Researcher: The target is a phosphohistidine phosphatase from the Bacteroidota/Chlorobiota group: MKKLIVLRHSKSSWKDHSLLDYERPLNKRGNTDGKKMSKFIRKFISSVDLLISSSSERTRLTSQYFQNEIEFKNSFFTKKLYHASSKEIIKNLCGIESKVKSVLLVGHNPGITEFINKTSEINIFNLPTTGIVIINYPIKSWSELDIKIGSVELIKFPKEI

The starting design is a 63-residue minibinder: MEEFKRSLDFDDLESHKFKKGTSGLRRIAKIIYDENKADGDPDFTYETVEEFFEAVEEKLEQF

Predicted structure:
């Protein structure tokens, strides 16, 4: 059994017009939601084996709220997840070592929404910023990740708490 | 679509899903604009949706 916590970055800032999209940080609401959602999830999850995230500023800053509340054995930030397609997300997850049983994935739409719909039993229209979906996959290795095999344990959005 | 499920951002506009200058692109940009204005964020300084849309289009050319 493998557990995947899927998290979309929090709402980003448009304050500094000169920044590249990669460099844009969180706005006020994004910071509020990141703090609120990380504290909510801590009620259910205190430790995760691996954090894997896009290396963009907004995904890094969102991840930080969760790193403050949840213990991670390892963390990995990569530009390969920056605006990654669902296929690219699957490829990156398939490379995770079999000993890793739980993962927090922090990424971007539309790829992260498409990934949830492709690999799990549910179909959502859109994962909102700071939205969380927890999926359990009945697999022994991340290389076995496949279409529609995931069972959804939780769906939670910041406006719901 | 329920309001609490929206919370949109730039990555909802990615180029292969919405072509530059389409009504769908403008609609999503307007939702993002309206959300930022409703939040009362002093750092969101765009005065019109058209100004914001131009900034969005500039960023979309990065992809």
């Amino acid at each position: 059994m493998k557990k995947l916590i899927v998290l979309r970055h929090s709402k980003s800032s448009w304050k500094d017009h000169s920044l590249l999209d990669y460099e844009r940080p969180l706005n006020k609401r994004g910071n509020t939601d990141g703090k609120k959602m990380s504290k909510f999830i801590r009620k259910f999850i205190s430790s995760v084996d691996l954090l894997i995230s896009s290396s963009s500023e907004r995904t890094r800053l969102t991840s930080q709220y969760f790193q403050n509340e949840i213990e991670f054995k390892n963390s990995f930030f990569t530009k390969k997840l920056y605006h990654a397609s669902s296929k690219e997300i699957i490829k990156n997850l398939c490379g995770i070592e079999s000993k890793v049983k739980s993962v927090l994935l922090v990424g971007h739409n539309p790829g992260i929404t498409e990934f949830i719909n492709k690999t799990s039993e549910i179909n959502i229209f859109n994962l909102p910023t700071t939205g969380i979906v927890i999926i359990n996959y009945p697999i022994k290795s991340w290389s076995e990740l496949d279409i529609k095999i995931g069972s959804v344990e939780l769906i939670k959005f910041p406006k719901e708490i | 679509m329920e309001e609490f499920k929206r919370s949109l951002d730039f990555d909802d506009l990615e180029s292969h899903k919405f072509k530059k200058g389409t009504s769908g692109l403008r609609r999503i940009a307007k939702i993002i604009y309206d959300e930022n204005k409703a939040d009362g964020d002093p750092d969101f300084t765009y005065e019109t949706v058209e100004e914001f849309f131009e900034a969005v289009e500039e960023k979309l050319e990065q992809f």

How does it sit?

Modeller: All structures and outcomes here are computed, with no affinity measured. The binder's first helix lies against target F125, T129 and F157. Its second brings D11 and D12 to target R8 and N109. Binder F10, F44, F52, V56 and K59 gather around target W14, while acidic side chains on the third helix and following loop meet target K11, K15 and R29.

Researcher: What does E61K do, in the fourth helix?

Modeller: It scores below the starting design. Neither side chain touches the target steadily. Binder F4 loses its packing on target F157, K159 and E160, so the charge reversal may act indirectly.

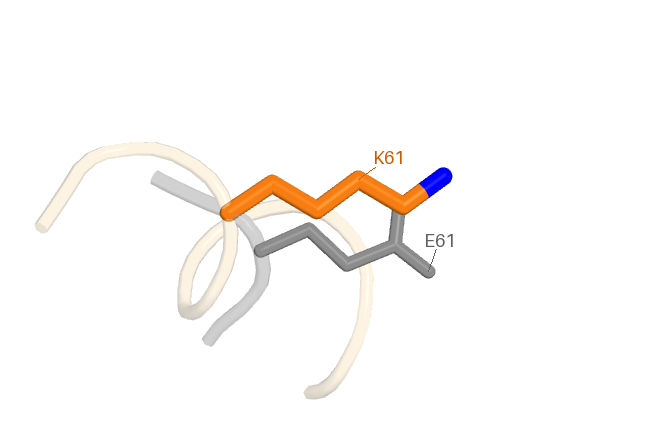
E61K, with no target residue close enough to draw; close-ups show old side chains gray, new ones orange and target residues blue. These views use one predicted model apiece and draw its polar contacts as dashes; the text counts only contacts that most of the models share.

Researcher: And E3D+Y46F?

Modeller: Predicted affinity rises, and this mutant becomes the running best. Binder E3 only grazes target K159, whereas D3 hydrogen-bonds to it through its backbone. Without the hydroxyl, binder F46 keeps target H17 and adds W14, plausibly extending the hydrophobic cluster. Either substitution could be responsible.

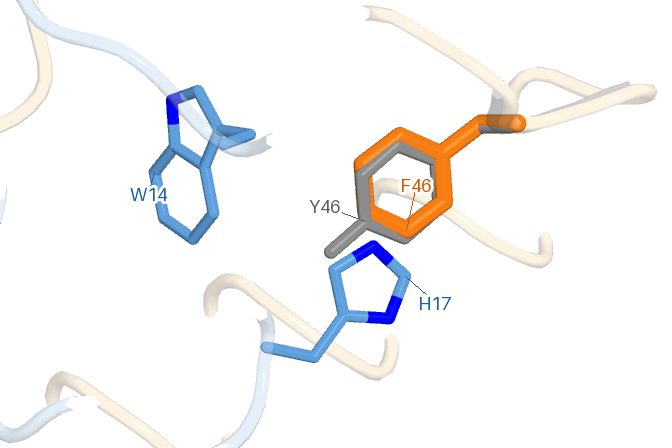
Y46F with target W14 and H17.

Researcher: What about K5L, in the first helix?

Modeller: It scores far below the running best. Binder K5 rests against target F157, but with leucine no reliable complex emerges. Leucine ought to suit an aromatic neighbour, so lysine's reach or charge may matter.

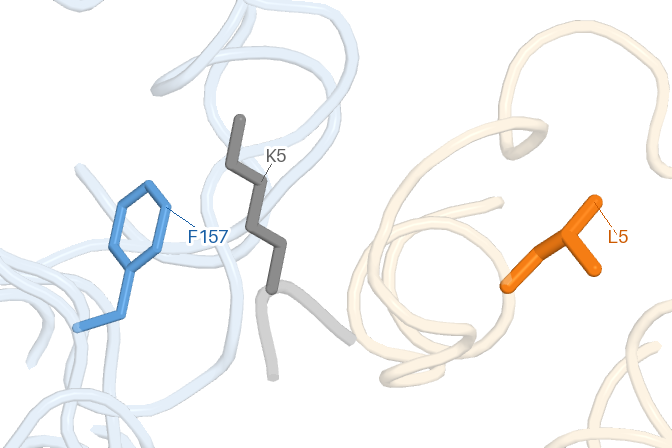
K5L overlaid on the earlier pose, with target F157.

Researcher: How does S7G fare?

Modeller: Predicted binding is weaker. Glycine keeps the backbone pairing with target T129 and gains a backbone bond to target R8, but gives up serine's side-chain bond to T129. Binder D3 and F4 also let go of target K159, and new contacts elsewhere apparently fail to compensate.

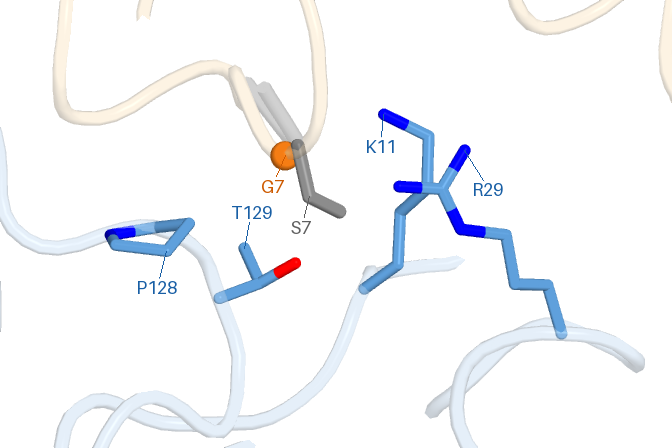
S7G with target K11, R29, P128 and T129.

Researcher: What happens with D12Q+D41T?

Modeller: Predicted affinity falls sharply, and the binder's placement becomes uncertain. In the running best, D12 forms a salt bridge with target R8 and a hydrogen bond with N109, while loop residue D41 bonds to the target's K28 backbone. Neutralizing D12 is a plausible cause, but the substitutions are not separated.

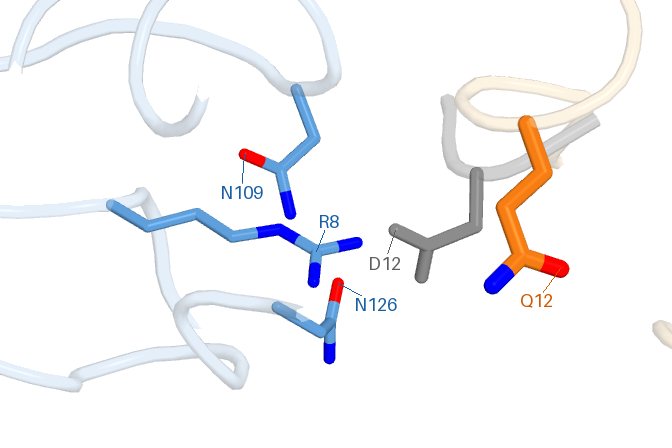
D12Q with target R8, N109 and N126.

Researcher: And D9P+E35V?

Modeller: That mutant scores well below the running best, with no trustworthy pose. Binder D9, in the loop before the second helix, hydrogen-bonds to target S12, and binder E35 pairs with target K11. Neither new side chain can make those polar contacts, and proline may also distort the loop.

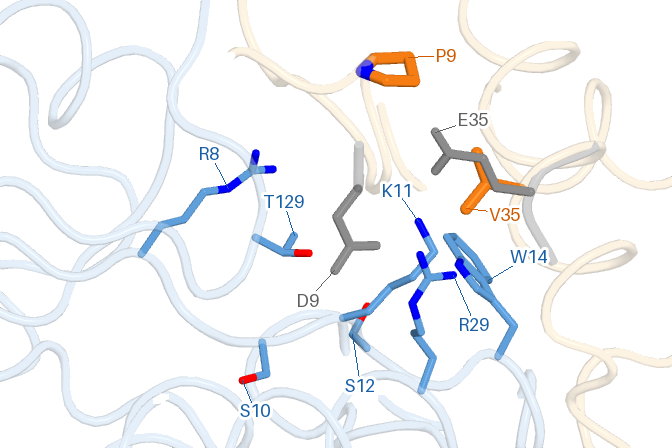
D9P+E35V overlaid on the earlier pose, with target R8, S10, K11, S12, W14, R29 and T129.

Researcher: What does N36W do, in the third helix?

Modeller: Predicted binding is much weaker, and the docking is unresolved. Binder N36 hydrogen-bonds to target N27, so tryptophan is probably too bulky for this polar spot.

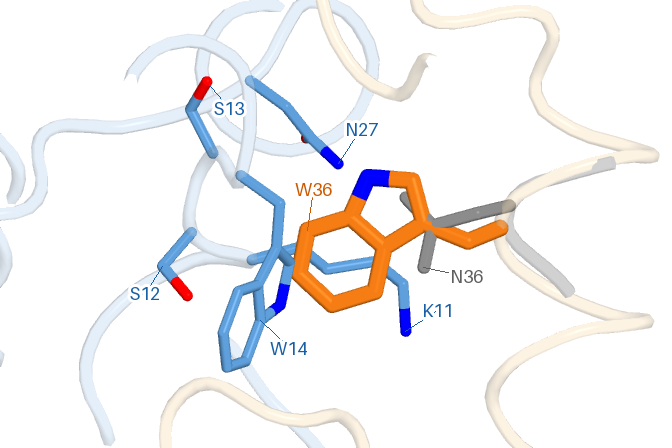
N36W overlaid on the earlier pose, with target K11, S12, S13, W14 and N27.

Researcher: How about F44Y, in the loop after that helix?

Modeller: It scores far below the running best and yields no dependable pose. Binder F44 lies against target W14. The only addition is a hydroxyl, which may lack room or a bonding partner there.

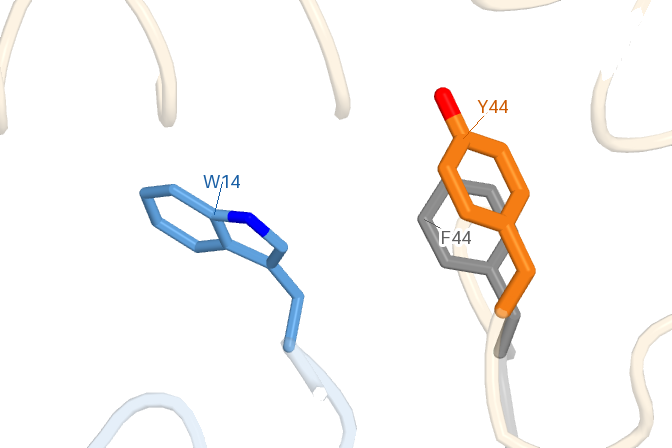
F44Y with target W14.

Researcher: And D3Q+D11Y+D43Q?

Modeller: Predicted affinity drops steeply, leaving no credible complex. Binder D11 normally bridges to target R8, hydrogen-bonds to H9 and the N109 backbone, and touches H108. Tyrosine seems ill suited to that polar pocket. However, binder D43's salt bridge with target K15 is also removed, and D3 beside target K159 changes, so the blame cannot be assigned.

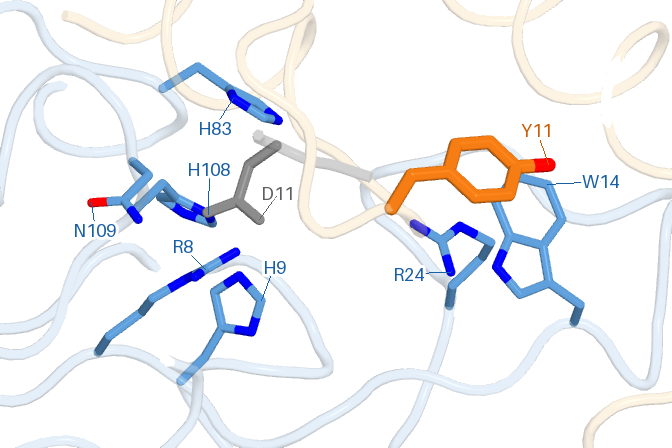
D11Y overlaid on the earlier pose, with target R8, H9, W14, R24, H83, H108 and N109.

Researcher: What about F4Y+D11S?

Modeller: Predicted binding is far weaker, with the binder's position in doubt. Serine is small but, like tyrosine, cannot form a salt bridge with target R8, which suggests position 11 needs its charge. Binder F4, which contacts target K159 and E160, gains a hydroxyl that could also contribute.

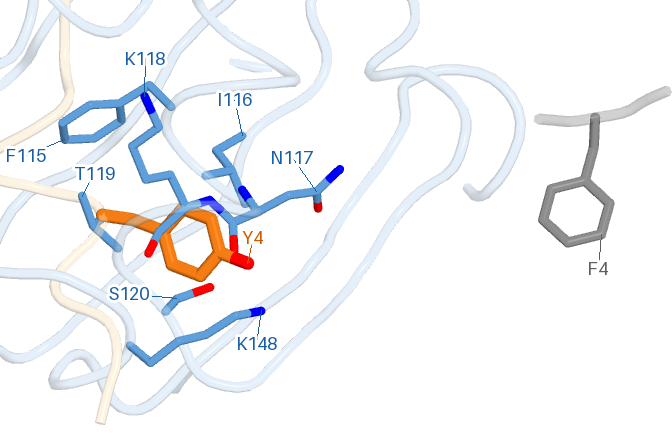
F4Y overlaid on the earlier pose, with target F115, I116, N117, K118, T119, S120 and K148.

Researcher: How does R6N+T45S compare?

Modeller: It scores below the running best. The backbone hydrogen bond at binder position 6 moves from target K159 to R29, and binder D3 and F4 lose their hold on K159. Position 45 just brushes target H17 either way, so a shift of the first helix is the likelier explanation.

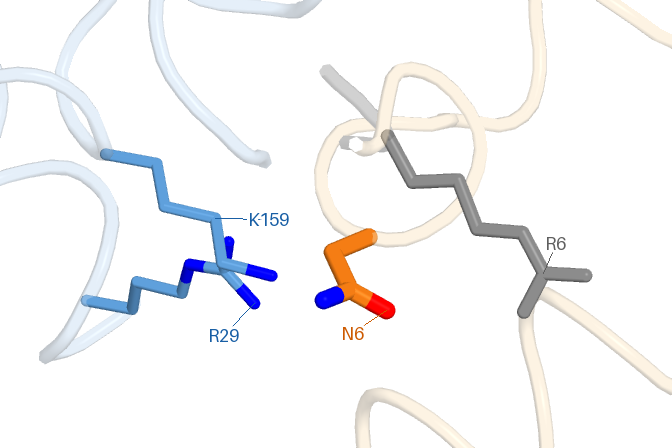
R6N with target R29 and K159.

Researcher: And K5L+K59F?

Modeller: Predicted affinity falls a long way, and no pose is convincing. Binder K59, in the fourth helix, lies along target W14 and hydrogen-bonds to the H17 and L19 backbones, bonds phenylalanine cannot make. But K5L alone already gives a large drop, so K59F's own effect is unknown.

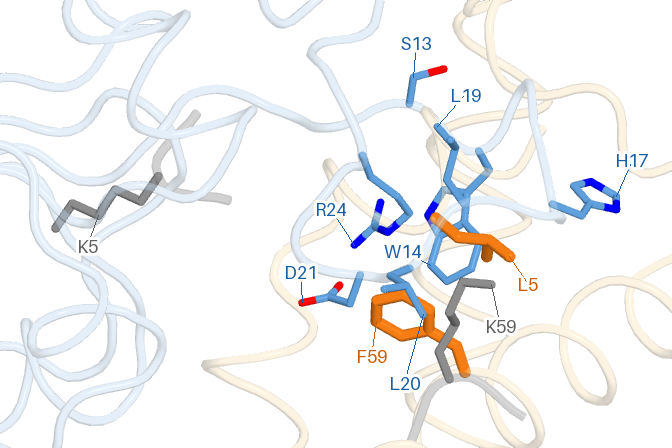
K5L+K59F overlaid on the earlier pose, with target S13, W14, H17, L19, L20, D21 and R24.

Researcher: What does Q62E do, near the binder's C-terminus?

Modeller: Predicted binding is stronger, and Q62E joins the running best. Glutamine makes only glancing contact with target L20 and D21 by this stage, while glutamate settles against both and hydrogen-bonds to the D21 backbone. A carboxylate is a good acceptor for a backbone amide, which may outweigh the nearby negative charge.

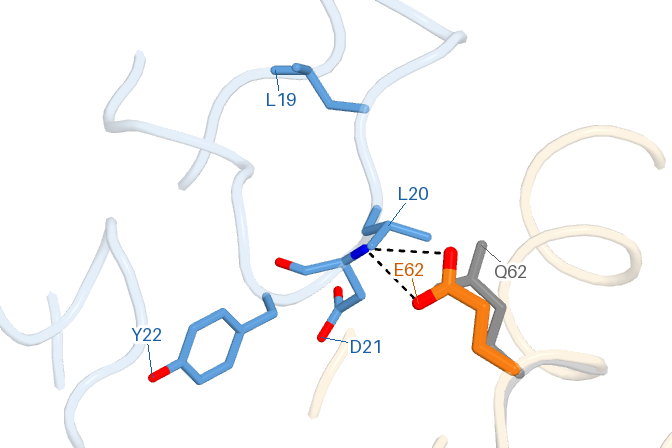
Q62E with target L19, L20, D21 and Y22.

Researcher: What about K5L+H16F+I32E?

Modeller: The mutant scores far below the running best, without a reliable pose. Binder H16 and I32, in the second and third helices, have no steady target contacts to lose. Replacing K5, beside target F157, could account for the drop by itself.

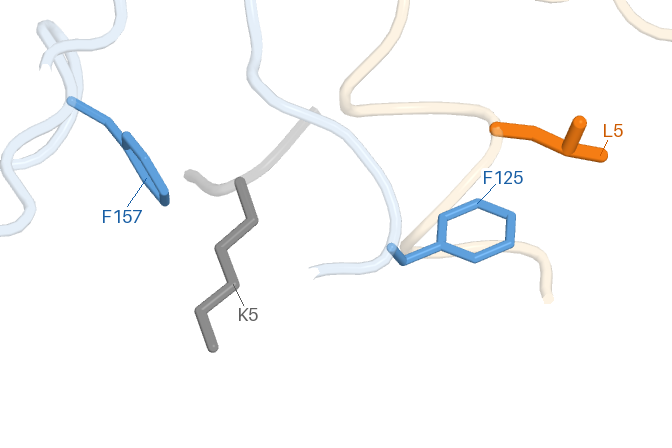
K5L overlaid on the earlier pose, with target F125 and F157.

Researcher: And K5I+F44W+F46A?

Modeller: Predicted binding is much weaker, and the arrangement cannot be trusted. Position 5 again trades lysine for a branched hydrophobic residue. Against target W14, tryptophan may crowd position 44, while alanine removes the ring that meets W14 and H17. Any of these could matter.

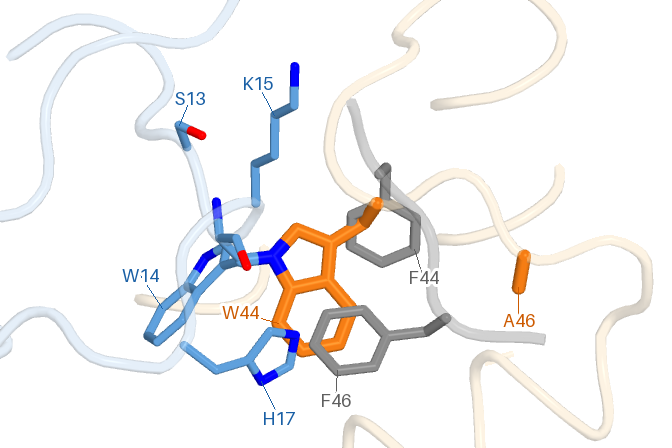
F44W+F46A with target S13, W14, K15 and H17.

Researcher: How does S7G+E14L+H16F fare?

Modeller: It scores above the running best and replaces it. Binder G7 keeps its backbone bonds to target R8 and T129. Binder L14 still leans on target H83 but loses glutamate's hydrogen bond, and F16 has no steady contact. Binder R6 and E35 gain contacts with target R29, while F4 and K5 lose packing. Since S7G alone lowers predicted affinity in an earlier background, the gain presumably depends on its context; the contacts do not settle how.

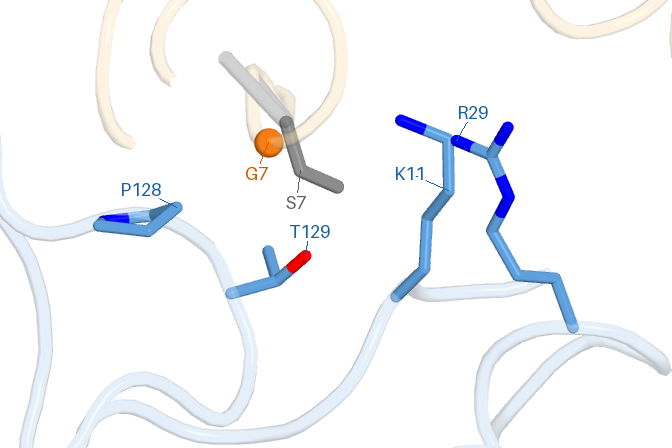
S7G with target K11, R29, P128 and T129.

Researcher: And F18R+I32E?

Modeller: Predicted affinity rises, and both substitutions are carried forward. Binder I32 has no steady target contact, but E32 forms a salt bridge with target K11. Position 18, in the second helix, stays off the interface. Binder D3 trades a salt bridge with target K159 for packing on F157, and binder S15 meets target P110. The K11 pairing is a plausible cause, though not isolated.

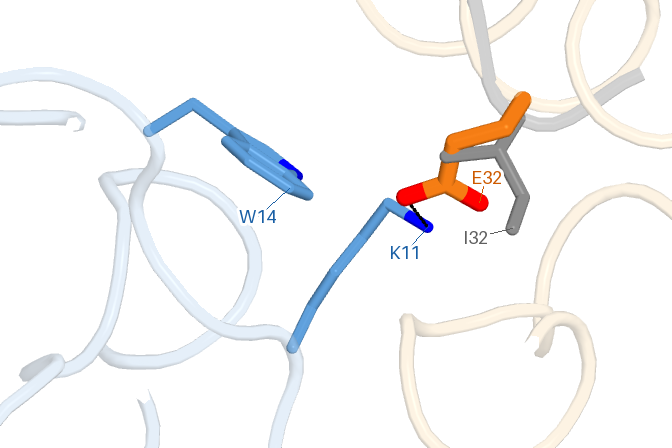
I32E with target K11 and W14.

Researcher: Which design is best overall?

Modeller: The one carrying E3D+S7G+E14L+H16F+F18R+I32E+Y46F+Q62E, which scores far above the start and has a confidently predicted interface: MEDFKRGLDFDDLLSFKRKKGTSGLRRIAKIEYDENKADGDPDFTFETVEEFFEAVEEKLEEF

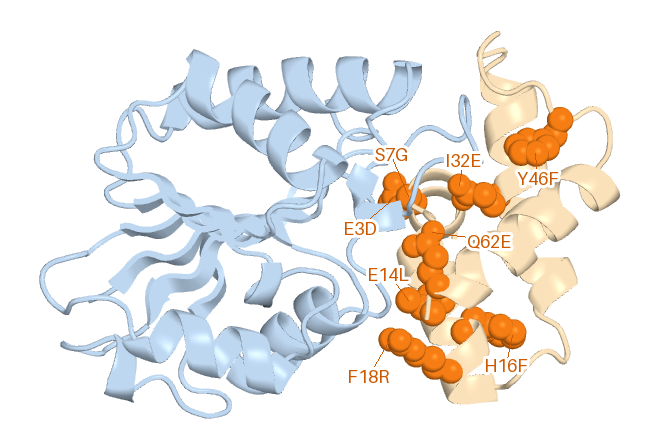
The final complex, with the target pale blue, the binder pale orange and side chains differing from the start as orange spheres.

Researcher: So what does this target want from a binder?

Modeller: The predictions favor acidic side chains facing its basic residues: binder D11 and D12 at target R8, E32 at K11, E35 and D39 at R29, and D43 at K15. Around target W14 they favor close hydrophobic packing from binder F10, F44, F46, F52 and V56. Hydrogen bonds complete the fit, from binder D9 to target S12, from position 7's backbone to target T129, and from binder K59 and E62 to the target backbone at H17, L19 and D21.

Single substitutions argue against leucine at binder position 5, tryptophan at 36, tyrosine at 44 and lysine at 61. Removing the charge at 11 or 12 also looks costly, though that evidence comes only from combined substitutions.